Target, flagellar protein FliT from Clostridium: MLTLNKYLENFKDITVELTNKLKEEDYDAVDSLMEQRQNIIDNIDKLNYKKQDFTNICKELSLLEYNEELEKTIKEKRAVIKEELSKLVINKSANSSYNRKFYSNSVIFSKKI

Starting minibinder, 78 residues: MKKEEIIEILDNIIIFILNFGPGIPAWGKIKEKLKKIDDDDDDEEIKKKKKYIKIYFITVALYFNTRVIRRLAKALEE

Computed backbone of the complex, before any changes:
């Protein structure tokens, strides 16, 4: 079992590497690193620690800044992937209409308001 | 399974993604369906559709994971 500090250091390192691998479009590495990151979170949840210690280490390691960079990169890559998916189904409007009707009452309501 | 049936399944998954986005994550169920569609199929259309579906759900799962960190950040404002 590692210390809280060591788990959070590893969390930072994985977060930075995730961002780099997303930019390289190495999605197999992203999938593996995401699993490792989740394992670290699960291990942290098993520890007894003071909230102030958690907060201080997160600030020292700049975890929020690295996480924000990862989120930005995820959003950029998702937009590219959705565009590519759209191109793949350009001639499937009949199926789109059926799926759209089945779910779109709640989605259309949300978008109109 | 016939090629046309596989393409129809993949197209329905893609259309669902485009219409409803990352609502309730169905990643586990979709991942199992994608596994059943063999990579040994030489059809480039099937391979490309499977690839982009997998990539999309990797980014969805990662996005939900980063929202956990945002909740922790909110607690830091105490």
């Amino acid at each position: 079992m590692l210390t809280l500090n060591k788990y959070l250091e590893n969390f930072k390192d994985i977060t930075v590497e995730l961002t780099n691998k997303l930019k390289e479009e190495d999605y197999d590495a992203v999938d593996s690193l995401m699993e490792q990151r989740q394992n670290i979170i699960d291990n942290i949840d098993k520890l007894n620690y003071k909230k102030q210690d958690f907060t201080n280490i997160c600030k020292e390691l700049s975890l929020l800044e690295y996480n924000e960079e990862l989120e930005k990169t995820i959003k950029e890559k998702r937009a590219v992937i959705k565009e590519e998916l759209s191109k793949l189904v350009i001639n499937k409007s009949a199926n789109s209409s059926y799926n759209r009707k089945f779910y779109s009452n709640s989605v259309i309501f949300s978008k109109k308001i | 399974m016939k090629k046309e049936e596989i393409i129809e399944i993949l197209d329905n998954i893609i259309i669902f993604i485009l219409n409803f986005g990352p609502g309730i994550p169905a990643w586990g169920k979709i991942k199992e369906k994608l596994k059943k569609i063999d990579d040994d199929d030489d059809d480039e259309e099937i391979k490309k559709k499977k690839k982009y579906i997998k990539i999309y759900f990797i980014t969805v799962a990662l996005y939900f994971n980063t929202r956990v960190i945002r909740r922790l950040a909110k607690a830091l404002e105490e």

The site was a largely helical surface of FliT. Binder helix 1 lay against the target's K82, L85, S86, V89 and K92. Helix 3 ran from target L88 and I81, past Y27, M34 and I74, to F11 and L64. All structures and binding effects here were computed, and none is an experimental finding. Each mutant was built on the best design so far, called the parent.

I53L+A61E made no appreciable difference in the prediction. Binder L53 settled against target L85, which isoleucine had only grazed, while binder I17 lost its contact there. E61 gave up alanine's contact with target M34 and put a negative charge near target D31. Small gains and costs may have cancelled, and the parent was kept.

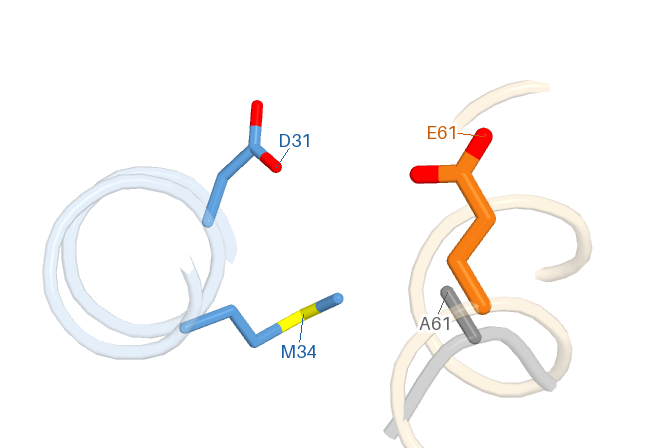
A61E near target D31 and M34, with the old side chain in gray, the new one in orange and target residues in blue. In every panel, a dashed line is a polar contact in that particular model; the discussion ignores those that don't recur across predictions.

F16L+T59S was computed to be unfavorable. Binder position 16 went from no steady contact to a faint one with target S106. T59 had brushed target Y27, I74 and R78, whereas S59 rested against R78 alone. Losing threonine's methyl group may have left this partly nonpolar spot underfilled, although F16L could also have contributed.

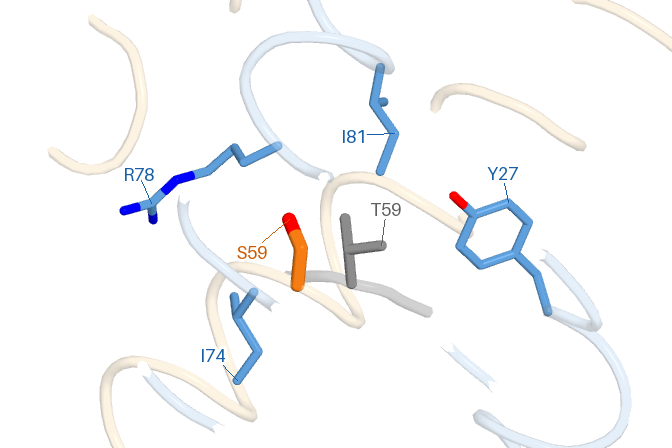
T59S with target Y27, I74, R78 and I81.

N12H+F20H was predicted to be harmless but brought no gain. Neither original binder residue had a steady partner. H12 reached target F102 and H20 skimmed target K82, but these peripheral contacts apparently added little, and neither mutation was kept.

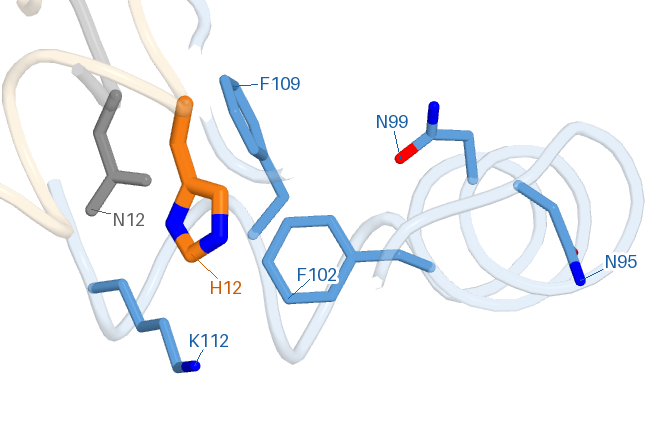
N12H with target N95, N99, F102, F109 and K112.

N19F+I55V came out behind in the prediction. Binder F19 lost asparagine's light touch on target V107, probably leaving a greasy ring exposed. V55 still met target Y27 and I81, but with one carbon fewer. The contacts of binder I17 with target L85 and binder A61 with target M34 also disappeared, suggesting a looser fit.

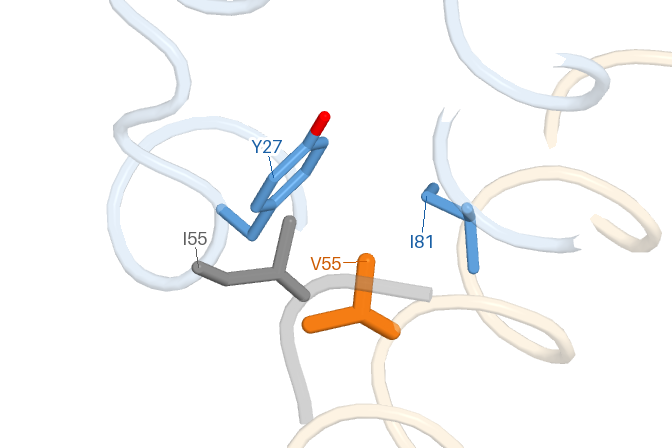
I55V beside target Y27 and I81.

With I15M+Y52R, the modelled interface deteriorated. Binder M15 kept isoleucine's contact with target V89. Y52 had covered target I81, E84, L85 and L88, and arginine lost I81 while forming a salt bridge with E84. Binder I58 also left target D31. A charge may be poorly suited to this leucine-rich patch even with a partner nearby, though the methionine's share was not separated.

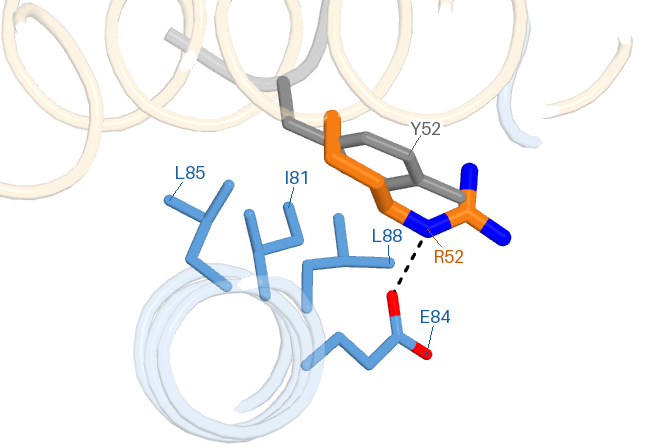
Y52R with target I81, E84, L85 and L88.

K35E+Y63Q gave a predicted gain and became the parent. Binder position 35, in helix 2, had no steady target contact before or after. Y63 had only grazed target I74, K75 and R78, while the slimmer Q63 hydrogen-bonded to R78. An amide oxygen is a good acceptor for arginine, making this the likelier explanation, but an indirect effect of the charge reversal at 35 remained possible.

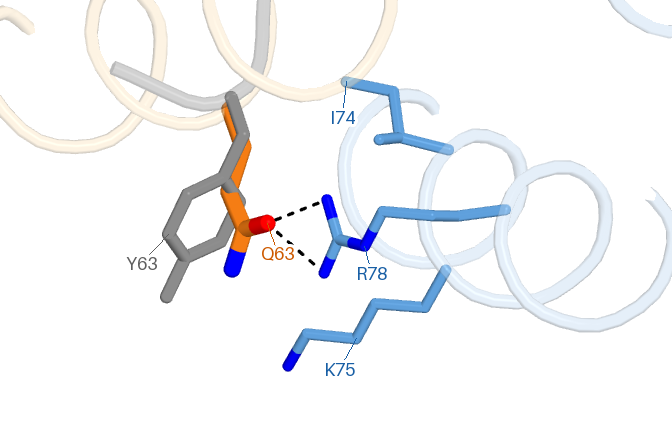
Y63Q near target I74, K75 and R78.

T59L+T66N was computed to be favorable, and both mutations were carried forward. In the parent, binder T59 leaned on target R78. Leucine extended to target L22, Y27 and K77 as well, plausibly filling a pocket lined by nonpolar groups and the carbon stems of basic residues. N66 kept threonine's hydrogen bond to target E71, added bonds to R37 and the N67 backbone, and lay against L70 and I74. Its amide, both donor and acceptor, suited these mixed partners. Nearby, binder Y56 switched from resting on target R78 to hydrogen-bonding with it, and binder Q63 gained a bond to target E71 and contact with I74. The credit could not be divided between the mutations.

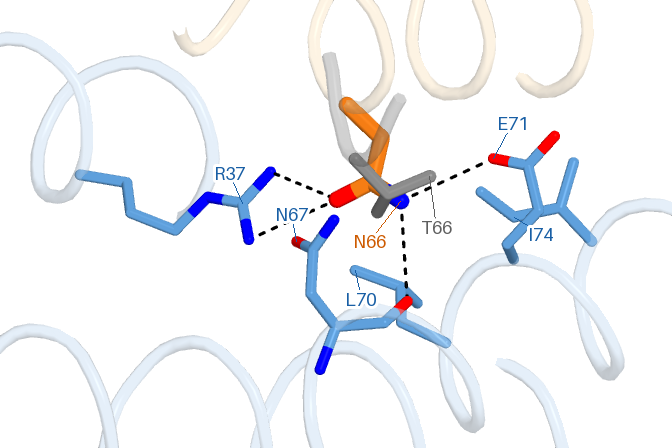
T66N among target R37, N67, L70, E71 and I74.

Q63T+L72I left the prediction about level and was not kept. Binder T63 retained the hydrogen bond to target R78 but lost glutamine's contacts with E71 and I74, and binder Y56 lost its bond to R78. I72 reached target C58, L63 and L64, where leucine had made no steady contact. The new nonpolar packing may have offset the thinner polar network.

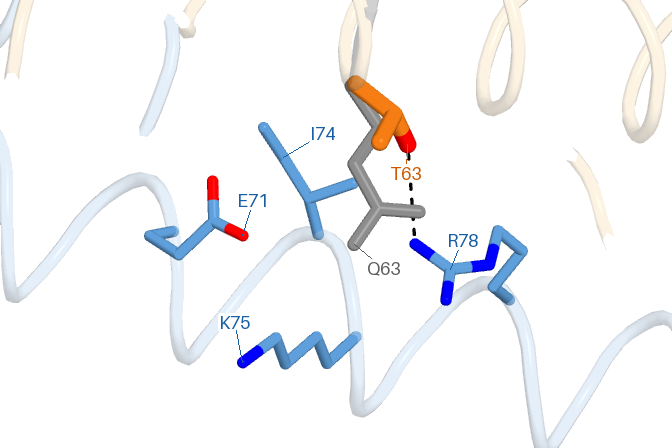
Q63T with target E71, I74, K75 and R78.

L18A+L59M produced a large predicted loss. Binder L18 had lain across target K82, L85 and S86, but alanine scarcely reached K82 and S86. M59 stayed in its pocket, exchanging target K77 for I74. Binder L62 lost target V30, and binder N12 picked up target Y103. The gap left under helix 1 seemed the likelier cause, although a cost from the more flexible methionine could not be excluded.

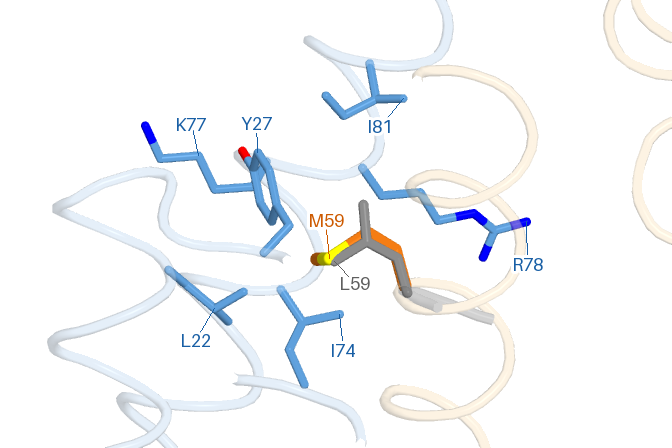
L59M with target L22, Y27, I74, K77, R78 and I81.

The modelled interface improved with I58K+I69F, which became the parent. Binder I58 had touched target Y27 and V30, and lysine instead formed a salt bridge with target D31. F69 kept isoleucine's contacts with target F11 and I41 and extended to F54 and L63, suggesting that this hydrophobic pocket had room for a ring. Binder F16 and V60 gained contacts with target F109 and R78, respectively. Binder N66 gained a backbone hydrogen bond to target N67 but lost its bond to E71, and binder L18 slipped off target L85. Either mutation, or both, could have supplied the gain.

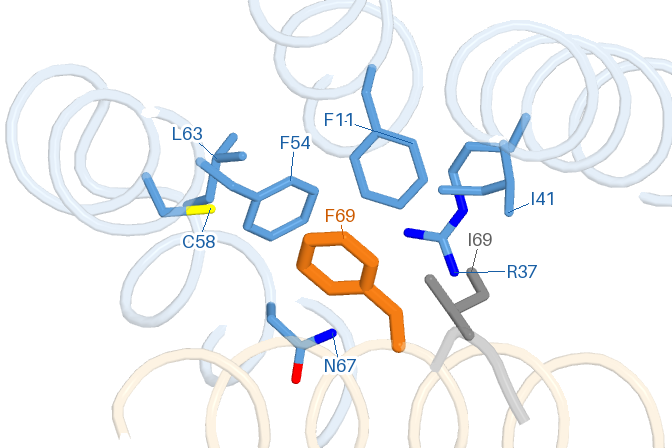
I69F with target F11, R37, I41, F54, C58, L63 and N67.

K36M+D38K was computed to be neutral. Neither binder position, one in helix 2 and the other in a loop, had a steady target contact before or after, which probably explained the lack of effect. Binder F16 lost target F109 at no evident cost, and the parent stayed.

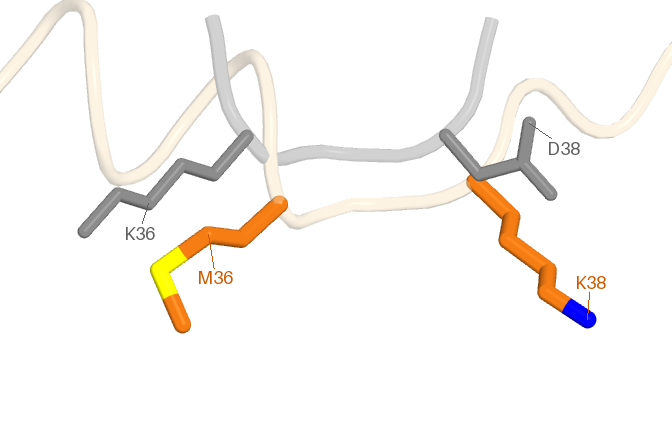
K36M and D38K, with no target residue close enough to be drawn.

K36M+K48E came out even with the parent in the prediction and was set aside. Binder M36 again had no partner. E48 rested against target L88 just as lysine had, so that contact probably depended on the side chain's carbon stem more than its charge. Binder E77 lost its contact with target T55.

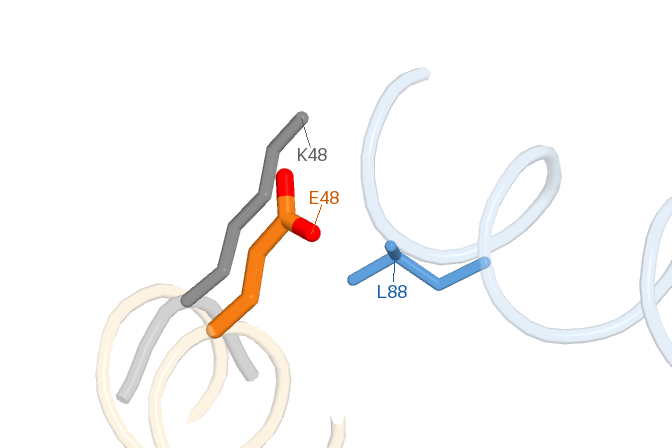
K48E beside target L88.

For K36M+Y52L, neither gain nor loss was predicted, so the parent remained. Binder M36 stayed clear of the target. L52 retained target E84, L85 and L88 but lost I81, and binder N66 dropped a hydrogen bond to target N67. Arginine at 52 had also lost I81, so that contact alone was unlikely to explain the earlier setback. The patch seemed to accept an uncharged hydrophobic side chain, aromatic or not.

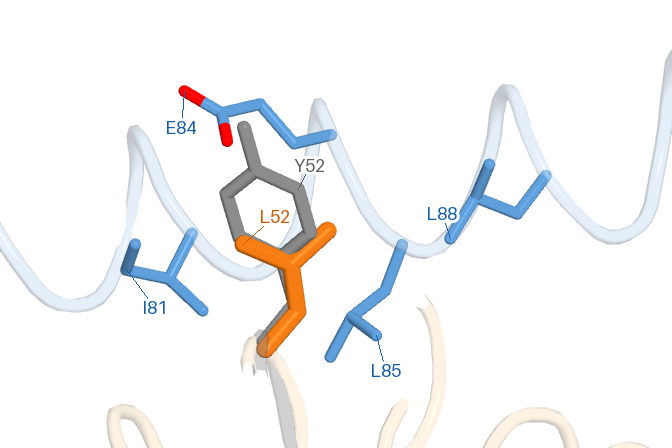
Y52L with target I81, E84, L85 and L88.

I14Y+I17W was predicted to be very harmful. Binder Y14 still met target L85 and V89, but W17 lost isoleucine's contact with L85, and the binder shifted. Its D11 lost the salt bridge to target K92, while its L18 and P22 left target S86 and R78. New contacts, including binder F16 with target I108 and binder I53 with target L85, did not compensate. The larger rings probably did not fit where helix 1 lay against the target.

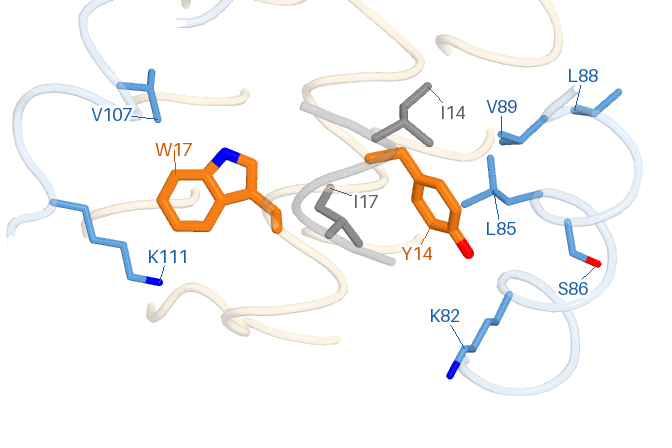
I14Y and I17W with target K82, L85, S86, L88, V89, V107 and K111.

I14K+E77N fell far behind in the prediction. Binder I14 had covered target L85 and V89, whereas lysine found no steady partner. N77 traded glutamate's contact with target T55 for faint ones with K59 and L64. The pose moved, and binder D11 lost target V89 and K92, salt bridge included, although binder R70 paired with target E68 and binder F69 met target N67. A charge at a hydrophobic anchor plausibly dislodged helix 1, but the mutations were not tested apart.

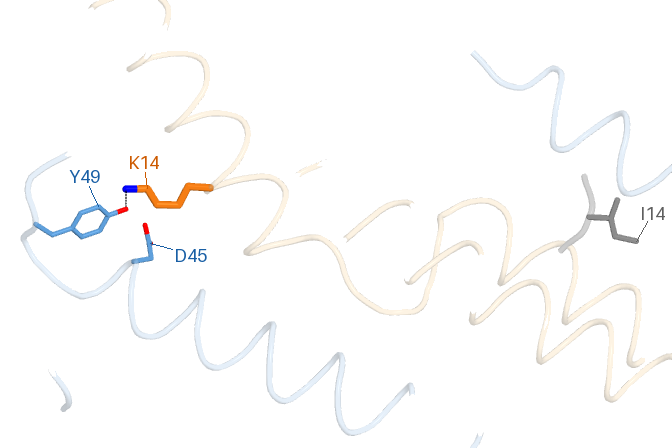
I14K with target D45 and Y49, shown with the old binder laid onto the new pose.

L18Y+E77R was computed to be unfavorable. Binder Y18 touched target K82 and S86 as leucine had, and R77 kept glutamate's contact with target T55. Binder F16 lost target F109, and binder F69 lost target F54. The unchanged partners at the mutated positions offered no clear explanation for the loss.

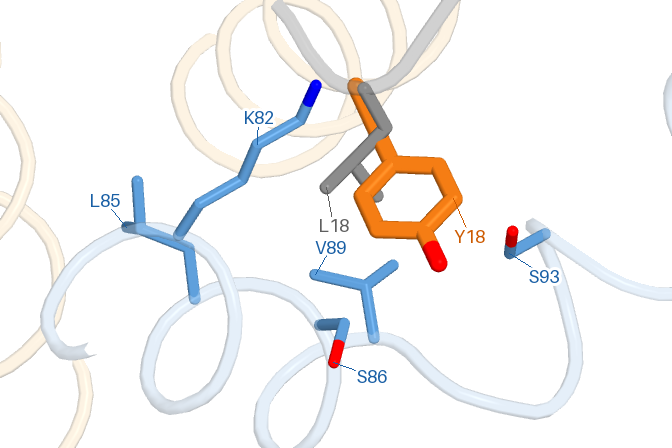
L18Y with target K82, L85, S86, V89 and S93.

The best design carried K35E, I58K, T59L, Y63Q, T66N and I69F. It came out far ahead of the start in the prediction, with a confidently modelled interface.

Final sequence: MKKEEIIEILDNIIIFILNFGPGIPAWGKIKEKLEKIDDDDDDEEIKKKKKYIKIYFKLVALQFNNRVFRRLAKALEE

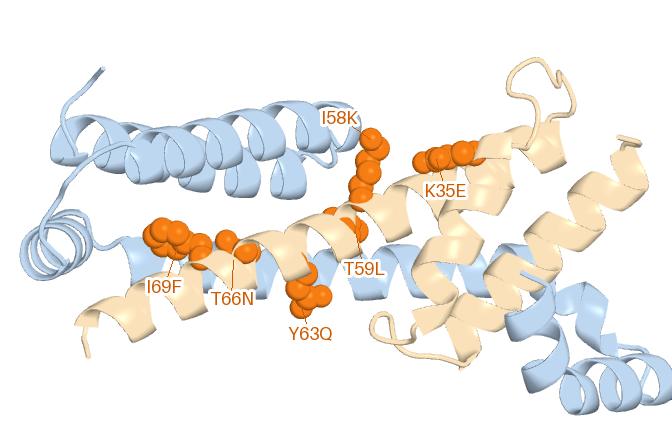
The final complex, with the target in pale blue, the binder in pale orange and the side chains that differ from the start as orange spheres.

On this target, the predictions favored hydrophobic anchors with polar contacts between them, although paired mutations left each position's share uncertain. On binder helix 1, they favored medium-sized aliphatic residues: I14 and I17 at the target's L85/V89 patch and L18 against target K82 and S86, with binder D11 paired to target K92. On helix 3, they favored tyrosine or leucine at 52 over target L85 and L88, isoleucine at 55 against target Y27 and I81, leucine at 59 and 62 around target L22, and phenylalanine at 69 in the target's F11/I41/F54/L63 pocket. The preferred polar set was lysine at binder 58 for target D31, a hydrogen-bonding residue such as glutamine at 63 for target R78, and asparagine at 66 for target R37 and N67. Changes at binder 12, 20, 36, 38 and 48 offered little. The changes to avoid, judging from mutants predicted to lose ground, were shrinking binder 18, 55 or 59, placing bulky rings at 14, 17 or 18, and introducing a positive charge at 14 or 52.